Target: OmpR/PhoB-type domain-containing protein from Bacillota.

Target sequence: MEYRRVIVHEQEIALTVKEFDILVLLIMNPGRVFTYEVIMDLVWNEDYTYYSRKAINNHVSNLRKKLKTEPGDPDYIKSVTGIGYKFALP

Starting nanobody (VHH), numbered sequentially along the chain: ELQLVESGGGLVQAGGSLTVSCAASGRTSEILAMGWSRQAPGKERELVAVIAVGVIIFYADTVKGRFTISRDNAKNTLYLQMNSLKPEDTAMYYCAATYDDPNIPPYWGQGTQVTVSG

Predicted starting complex, target first:
């Protein structure tokens, strides 16, 4: 499995390609809500399907867990219920 | 308003090192992310390195292991230490900063030229 490296609190973590691409998409456009359809198009380069939302949610769940390297780390990736995700300050 | 001024560019031989700097002034306390992008002649601007929320750092694959981004909060200065430079690193290097507001576009500096010979 191919991995990408990111540094959080001076600790190197390994993200899958999809996790990394989601992180970069969101973090480079802070405060902007990306819909599930747009995430599927830009990260997977695929049409949105019946199972796309679950796939996106699973990758984001793993990404959030990996970004928490210290107790009390905030969740920077915000869920916008029924719509998608954004990167924002707590 | 926020101003970003790059410096430290120049001519360096392949295999050499160089540090470029970006001095930020104005509304610096609300910056969510800062980073470096570069643009070579005839190419699109590409992301090089990002430091976000003070603690998250990532690099483009083409520079990882060779470049190090850092920020001195007391001086409001962003750095890019570039080691093991290659001719393909030749580009105008731009500093950028973003706020946590999608209605505010990124701020960009004017750039500093890095030229790697040999």
């Amino acid at each position: 499995m191919e991995y990408r490296r990111v540094i959080v609190h001076e600790q190197e973590i390994a993200l899958t390609v999809k996790e990394f691409d989601i992180l970069v998409l969101l973090i480079m456009n802070p405060g902007r809500v990306f819909t599930y359809e747009v995430i599927m198009d830009l990260v997977w380069n695929e049409d949105y399907t019946y199972y796309s939302r679950k796939a996106i949610n699973n990758h984001v769940s793993n990404l959030r867990k990996k970004l928490k390297t210290e107790p009390g780390d905030p969740d920077y990736i915000k869920s916008v219920t029924g719509i998608g995700y954004k990167f924002a300050l707590p | 308003e926020l101003q970003l001024v790059e410096s430290g560019g120049g001519l360096v031989q392949a295999g050499g090192s160089l540090t470029v700097s970006c001095a930020a002034s104005g509304r610096t306390s609300e910056i969510l992310a800062m980073g470096w992008s570069r643009q070579a002649p005839g190419k699109e601007r590409e992301l090089v390195a990002v430091i976000a929320v003070g603690v998250i750092i990532f690099y483009a694959d083409t520079v990882k292991g060779r470049f190090t981004i850092s920020r001195d909060n007391a001086k409001n200065t962003l750095y890019l230490q570039m080691n093991s430079l290659k001719p393909e690193d030749t580009a105008m290097y731009y500093c950028a900063a973003t706020y946590d507001d999608p209605n505010i576009p990124p701020y960009w500096g004017q750039g500093t030229q890095v030229t790697v010979s040999g």

All structures and binding effects here were predicted by a model, and experiments might show something different.

## Mutant 1: V53L+I56V+D101E

In silico, V53L+I56V+D101E sharply lowered affinity relative to the starting nanobody, which remained the working design. In CDR2, V53 had rested against target Y76 and F87, and I56 against target V8 and Y76, while D101 in CDR3 had only grazed target P30. The mutant could not be placed reliably on the target, and no single substitution could be blamed.

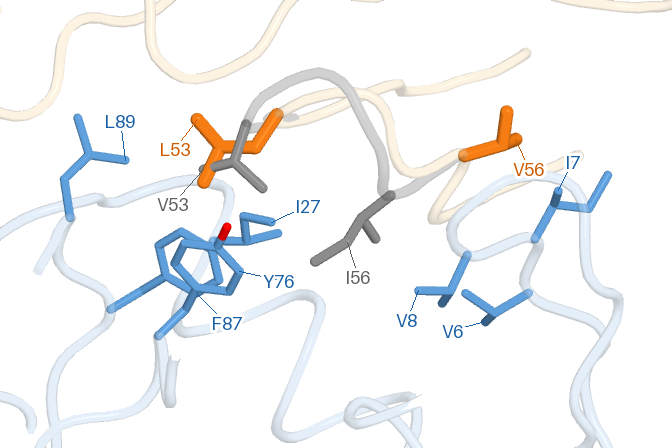
I56V and V53L near target V8, Y76 and F87, with old side chains in gray, new ones in orange and target residues in blue. Only one of the repeated predictions is pictured each time, with dashes for its possible hydrogen bonds; a bond that most other predictions lack is treated as absent in the text.

## Mutant 2: D100W

D100W, when placed in the working design, shifted predicted binding unfavorably and was dropped. The CDR3 aspartate had contacted target A88 and L89 and hydrogen-bonded to the L89 backbone. Tryptophan added target Y76 and F87 but gave up that bond, while binder L32 lost target L89 and binder P102 lost target R32. These losses apparently outweighed the new aromatic contacts.

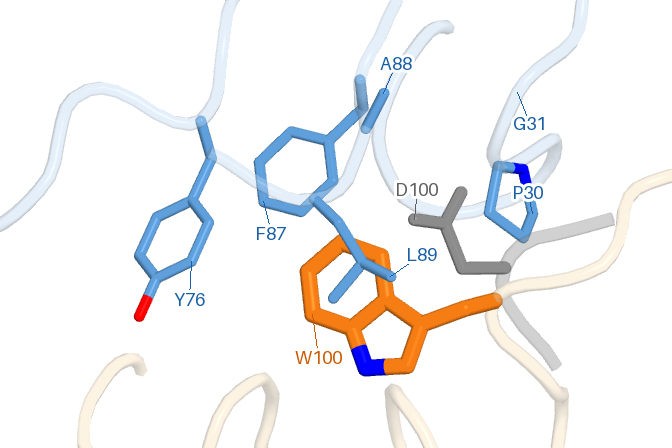
D100W beside target Y76, F87, A88 and L89.

## Mutant 3: D100F

D100F yielded a binder predicted to grip the target less firmly than the working design, so it was set aside. Phenylalanine touched only target L89, without the backbone hydrogen bond, and binder L32 and P102 lost the same contacts as with tryptophan. In this setting, neither ring seemed to make up for what it displaced.

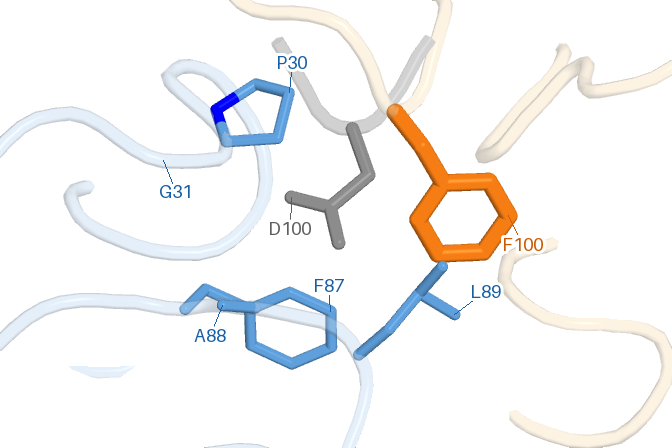
D100F near target F87, A88 and L89.

## Mutant 4: A33V+T98K+D100F

Binding was computed for A33V+T98K+D100F, which helped, and this mutant became the working design. In CDR1, V33 reached target I27, whereas alanine had made no steady contact. In CDR3, K98 kept threonine's contact with target P30, lay against target M28 and hydrogen-bonded to its backbone. F100 again touched only target L89. Since D100F alone had hurt, the gain probably came from one or both of the other substitutions, which were not tested separately.

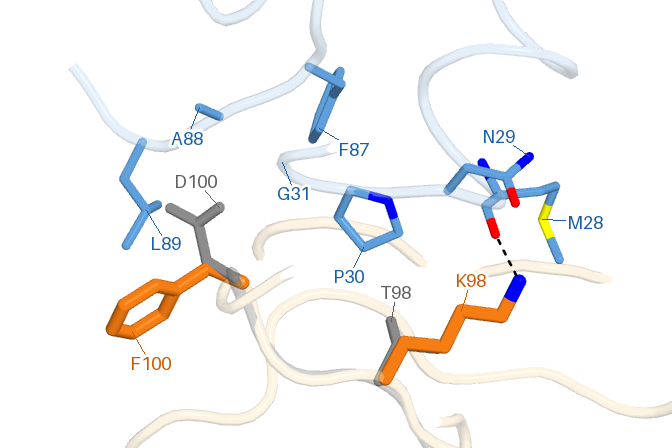
D100F and T98K with target M28, P30 and L89.

## Mutant 5: V53M

With V53M, the modelled binder appeared to bind less tightly, and valine was retained. Methionine preserved this CDR2 position's contacts with target Y76 and F87 and extended to target L89. The extra contact did not pay off, perhaps because a long, flexible side chain cost more to hold still against the two rings than compact valine did.

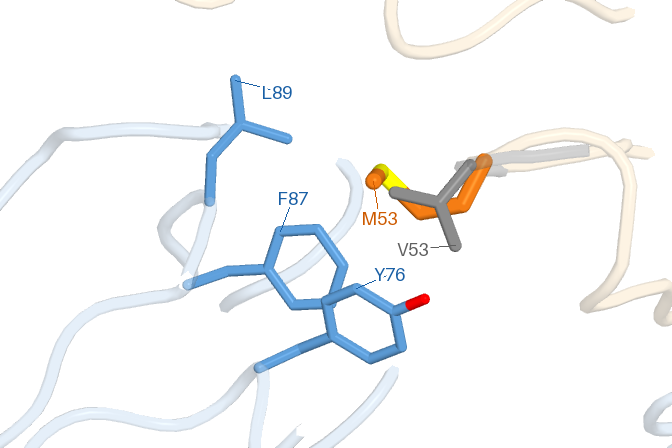
V53M against target Y76, F87 and L89.

## Mutant 6: V33F

In silico, V33F greatly reduced affinity and was rejected. Valine had contacted target I27, but phenylalanine met target M28 instead. Binder L32 moved from target L89 to I27, and in CDR2, I56 lost target Y76 and I57 lost its packing against target I7. Such widespread changes suggested that the ring was too bulky for the site and disturbed the seating of both loops.

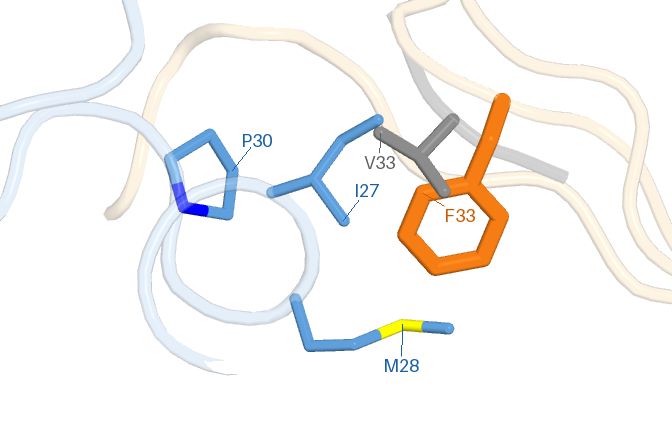
V33F near target I27, M28 and P30.

## Mutant 7: Y99M

Placing Y99M in the working design moved predicted binding in an unfavorable direction, so tyrosine stayed. Both side chains at this CDR3 position only brushed target P30. Elsewhere, binder I56 gained target I27, and binder K64 was no longer close to the like-charged target R5. Neither change looked harmful, and the contacts did not explain the result.

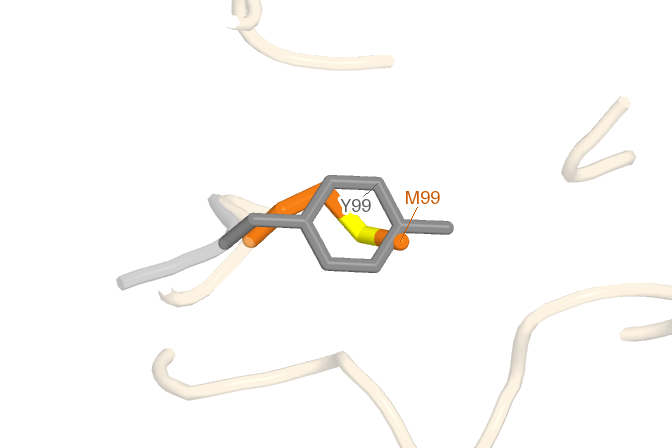
Y99M, with no target residue close enough to be drawn.

## Mutant 8: V55M

V55M produced a binder expected to hold the target far less firmly than the working design, and it was discarded. In CDR2, V55 had leaned on target H9 and shared a backbone-to-backbone hydrogen bond with it. Methionine could in principle make the same bond, but the model found no dependable bound arrangement, leaving the cause unclear.

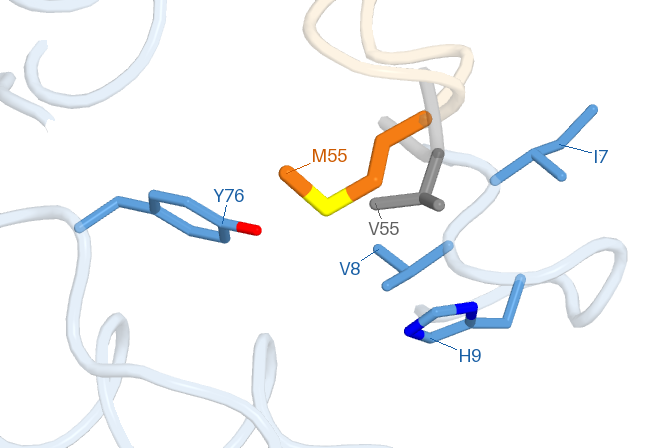
V55M, laid onto the working design's pose, near target V8, H9 and Y76.

## Mutant 9: I56T

Binding was modelled for I56T, which hurt it severely and was not kept. In the working design, this CDR2 isoleucine sat among target V8, Y76 and F87. Threonine is smaller and would bring a hydroxyl into that largely nonpolar patch. This was a plausible cause, although the mutant gave no trustworthy pose in which to check it.

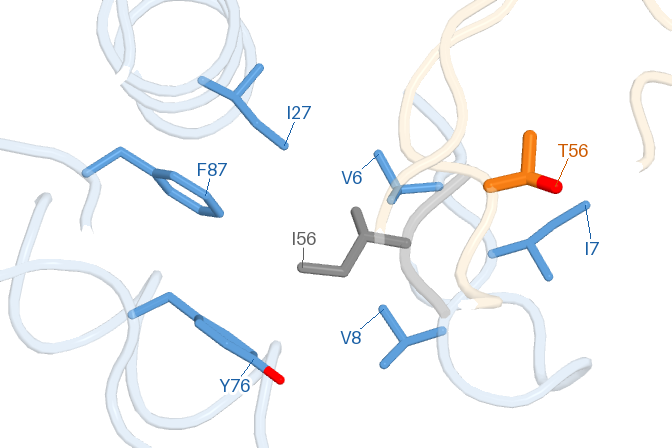
I56T, superimposed on the working design's pose, among target V8, I27, Y76 and F87.

## Mutant 10: I57W+K98M+Y99M

With I57W+K98M+Y99M, the binder was predicted to bind much less tightly, and the working design stood. W57 kept both the backbone hydrogen bond and the packing with target I7. M98 still lay against target M28 and P30 but, lacking lysine's amine, lost the hydrogen bond to the M28 backbone. M99 remained peripheral, while binder I56 lost target Y76 and binder P102 lost target R32. Y99M had already hurt alone, and the shares of the other two could not be separated.

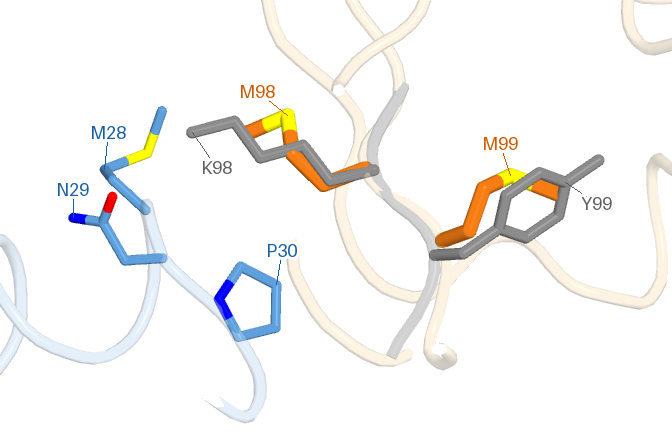
K98M and Y99M near target M28, N29 and P30.

## Mutant 11: V55Y

In silico, V55Y raised affinity, and it entered the working design. Tyrosine preserved valine's contact and backbone hydrogen bond with target H9 and also reached target V8, D73 and Y76. The gain came even though binder I56 lost target V8 and Y76, and binder L32 lost target P30. Given methionine's poor showing here, size alone seemed insufficient; a flat ring with a polar tip probably suited this mix of nonpolar and polar neighbors.

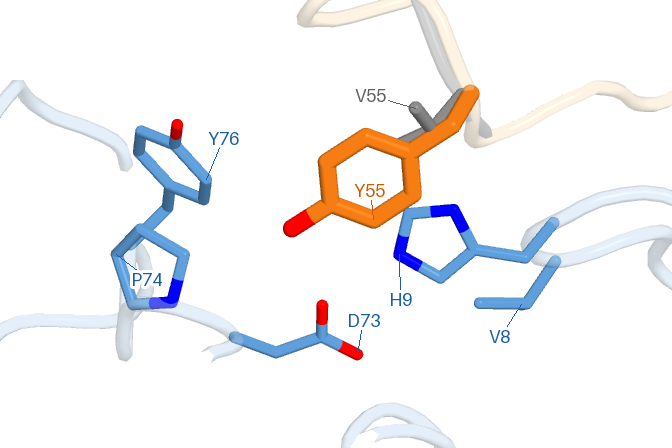
V55Y among target V8, H9, D73 and Y76.

## Mutant 12: L32A

L32A, once introduced into the working design, shifted computed binding favorably and was carried forward. The CDR1 leucine had covered target F87 and L89, whereas alanine touched target P30. Binder F100 now spread across target Y76, F87 and A88 as well as L89. The two binder side chains had probably competed for one surface, so trimming leucine let the ring settle onto it.

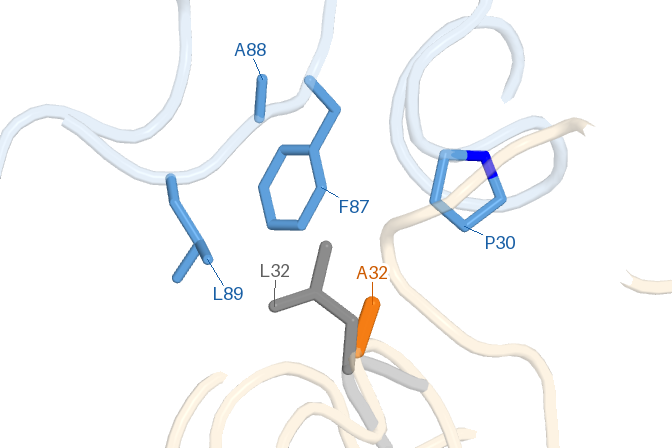
L32A near target P30, F87 and L89.

## Mutant 13: P102G

P102G gave a binder predicted to grip about as firmly as the working design, which kept its proline. That CDR3 residue had rested on target G31, while glycine only skimmed target P30 and G31. Neither the contact nor proline's rigidity seemed to contribute much.

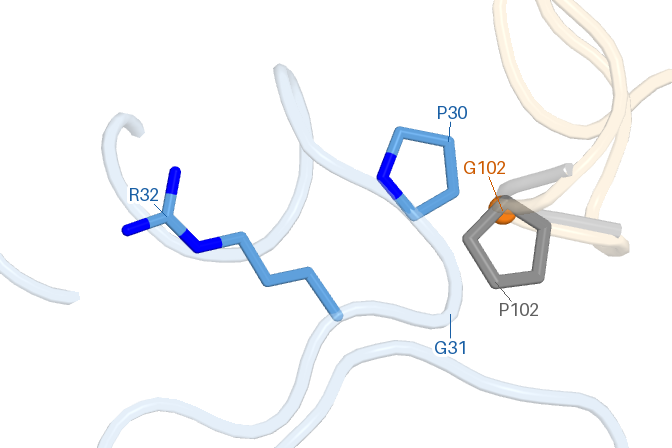
P102G beside target P30, G31 and R32.

## Mutant 14: V53A+Y55T+Y99R

Binding was evaluated for V53A+Y55T+Y99R, which weakened it in the model and was not adopted. A53 kept target Y76 but lost F87. T55 retained the contact and backbone bond with target H9 but gave up target V8, D73 and Y76. R99, like tyrosine, hardly met target P30. Binder V33 also lost target I27, while binder P102 gained target R32. Reduced CDR2 packing was a likely cause, though no substitution was isolated.

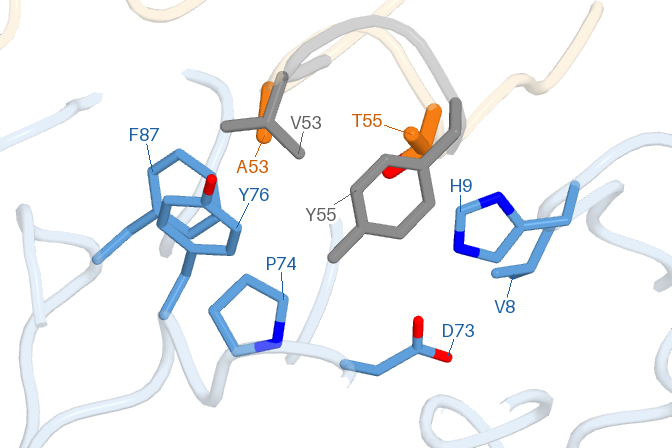
Y55T and V53A near target H9, D73, Y76 and F87.

## Mutant 15: I57T

With I57T, the modelled binder appeared to bind about as tightly, and isoleucine was left in place. Threonine lost the packing against target I7 but maintained the backbone-to-backbone hydrogen bond. This suggested that position 57 contributed mainly by pairing its main chain with the target strand.

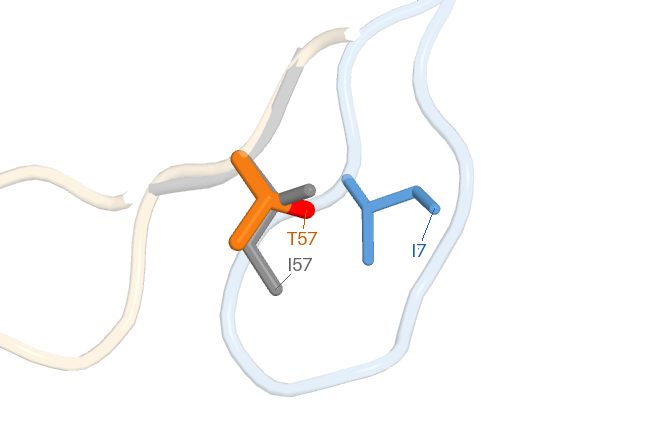
I57T next to target I7.

## Mutant 16: F100W

In silico, F100W left affinity essentially unchanged, so phenylalanine stayed. Both rings contacted target Y76, F87, A88 and L89. With alanine at binder position 32, phenylalanine apparently covered this patch well enough that a larger ring added nothing.

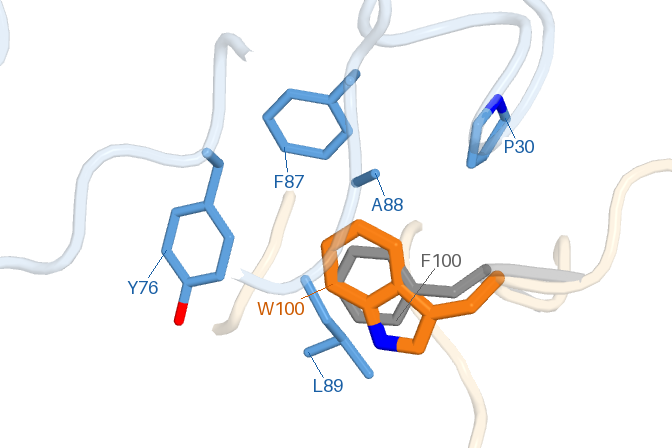
F100W against target Y76, F87, A88 and L89.

## Mutant 17: K98R

K98R, when placed in the working design, left predicted binding about where it was and was not taken up. Arginine reproduced lysine's hydrogen bond to the backbone of target M28 and its contact with target P30. Either long side chain with a hydrogen-bond donor at its tip seemed to serve.

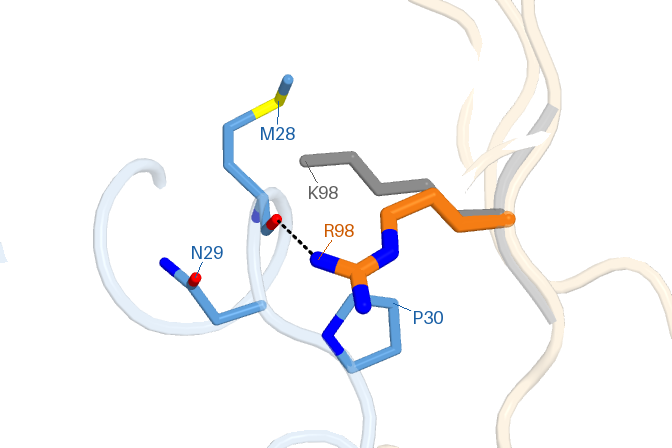
K98R beside target M28, N29 and P30.

## Final design

The best design overall was mutant 12, which carried L32A+A33V+V55Y+T98K+D100F. It was predicted to bind far better than the starting nanobody, and its interface was modelled with confidence.

Final sequence: ELQLVESGGGLVQAGGSLTVSCAASGRTSEIAVMGWSRQAPGKERELVAVIAVGYIIFYADTVKGRFTISRDNAKNTLYLQMNSLKPEDTAMYYCAAKYFDPNIPPYWGQGTQVTVSG

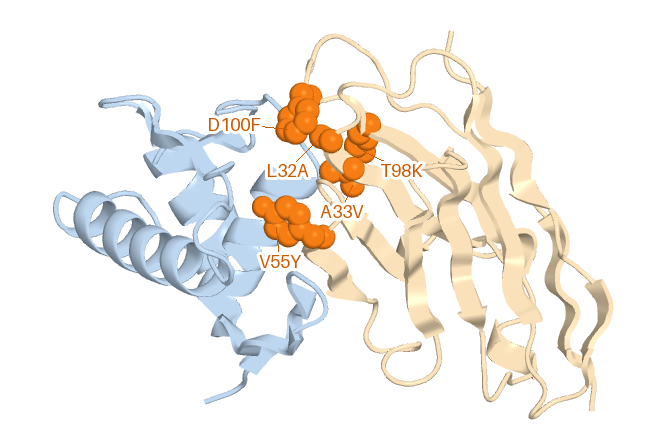
The whole final complex, with the target in pale blue, the binder in pale orange and side chains that differ from the start as orange spheres.

## What the predictions favored

In CDR2, the predictions favored backbone pairing of binder positions 55 and 57 with target H9 and I7, with tyrosine at 55 and compact valine at 53 against target Y76 and F87. Binder L47, V50, A52 and F58 covered the nonpolar helical face formed by target F20, V24, I27 and M28, but were never varied.

In CDR1 and CDR3, the preferred combination had valine at 33 against target I27, lysine or arginine at 98 to bond with the target M28 backbone, and alanine at 32 alongside phenylalanine or tryptophan at 100. Binder position 57 tolerated threonine, and 102 tolerated glycine.

The predictions argued against phenylalanine at binder position 33, methionine at 53, 55 or 99, and threonine at 56. They also disfavored an aromatic residue at 100 as a lone change to the starting nanobody. Reaching more of the target was not enough by itself, and a side chain's predicted value seemed to depend on how it fitted with its binder neighbors.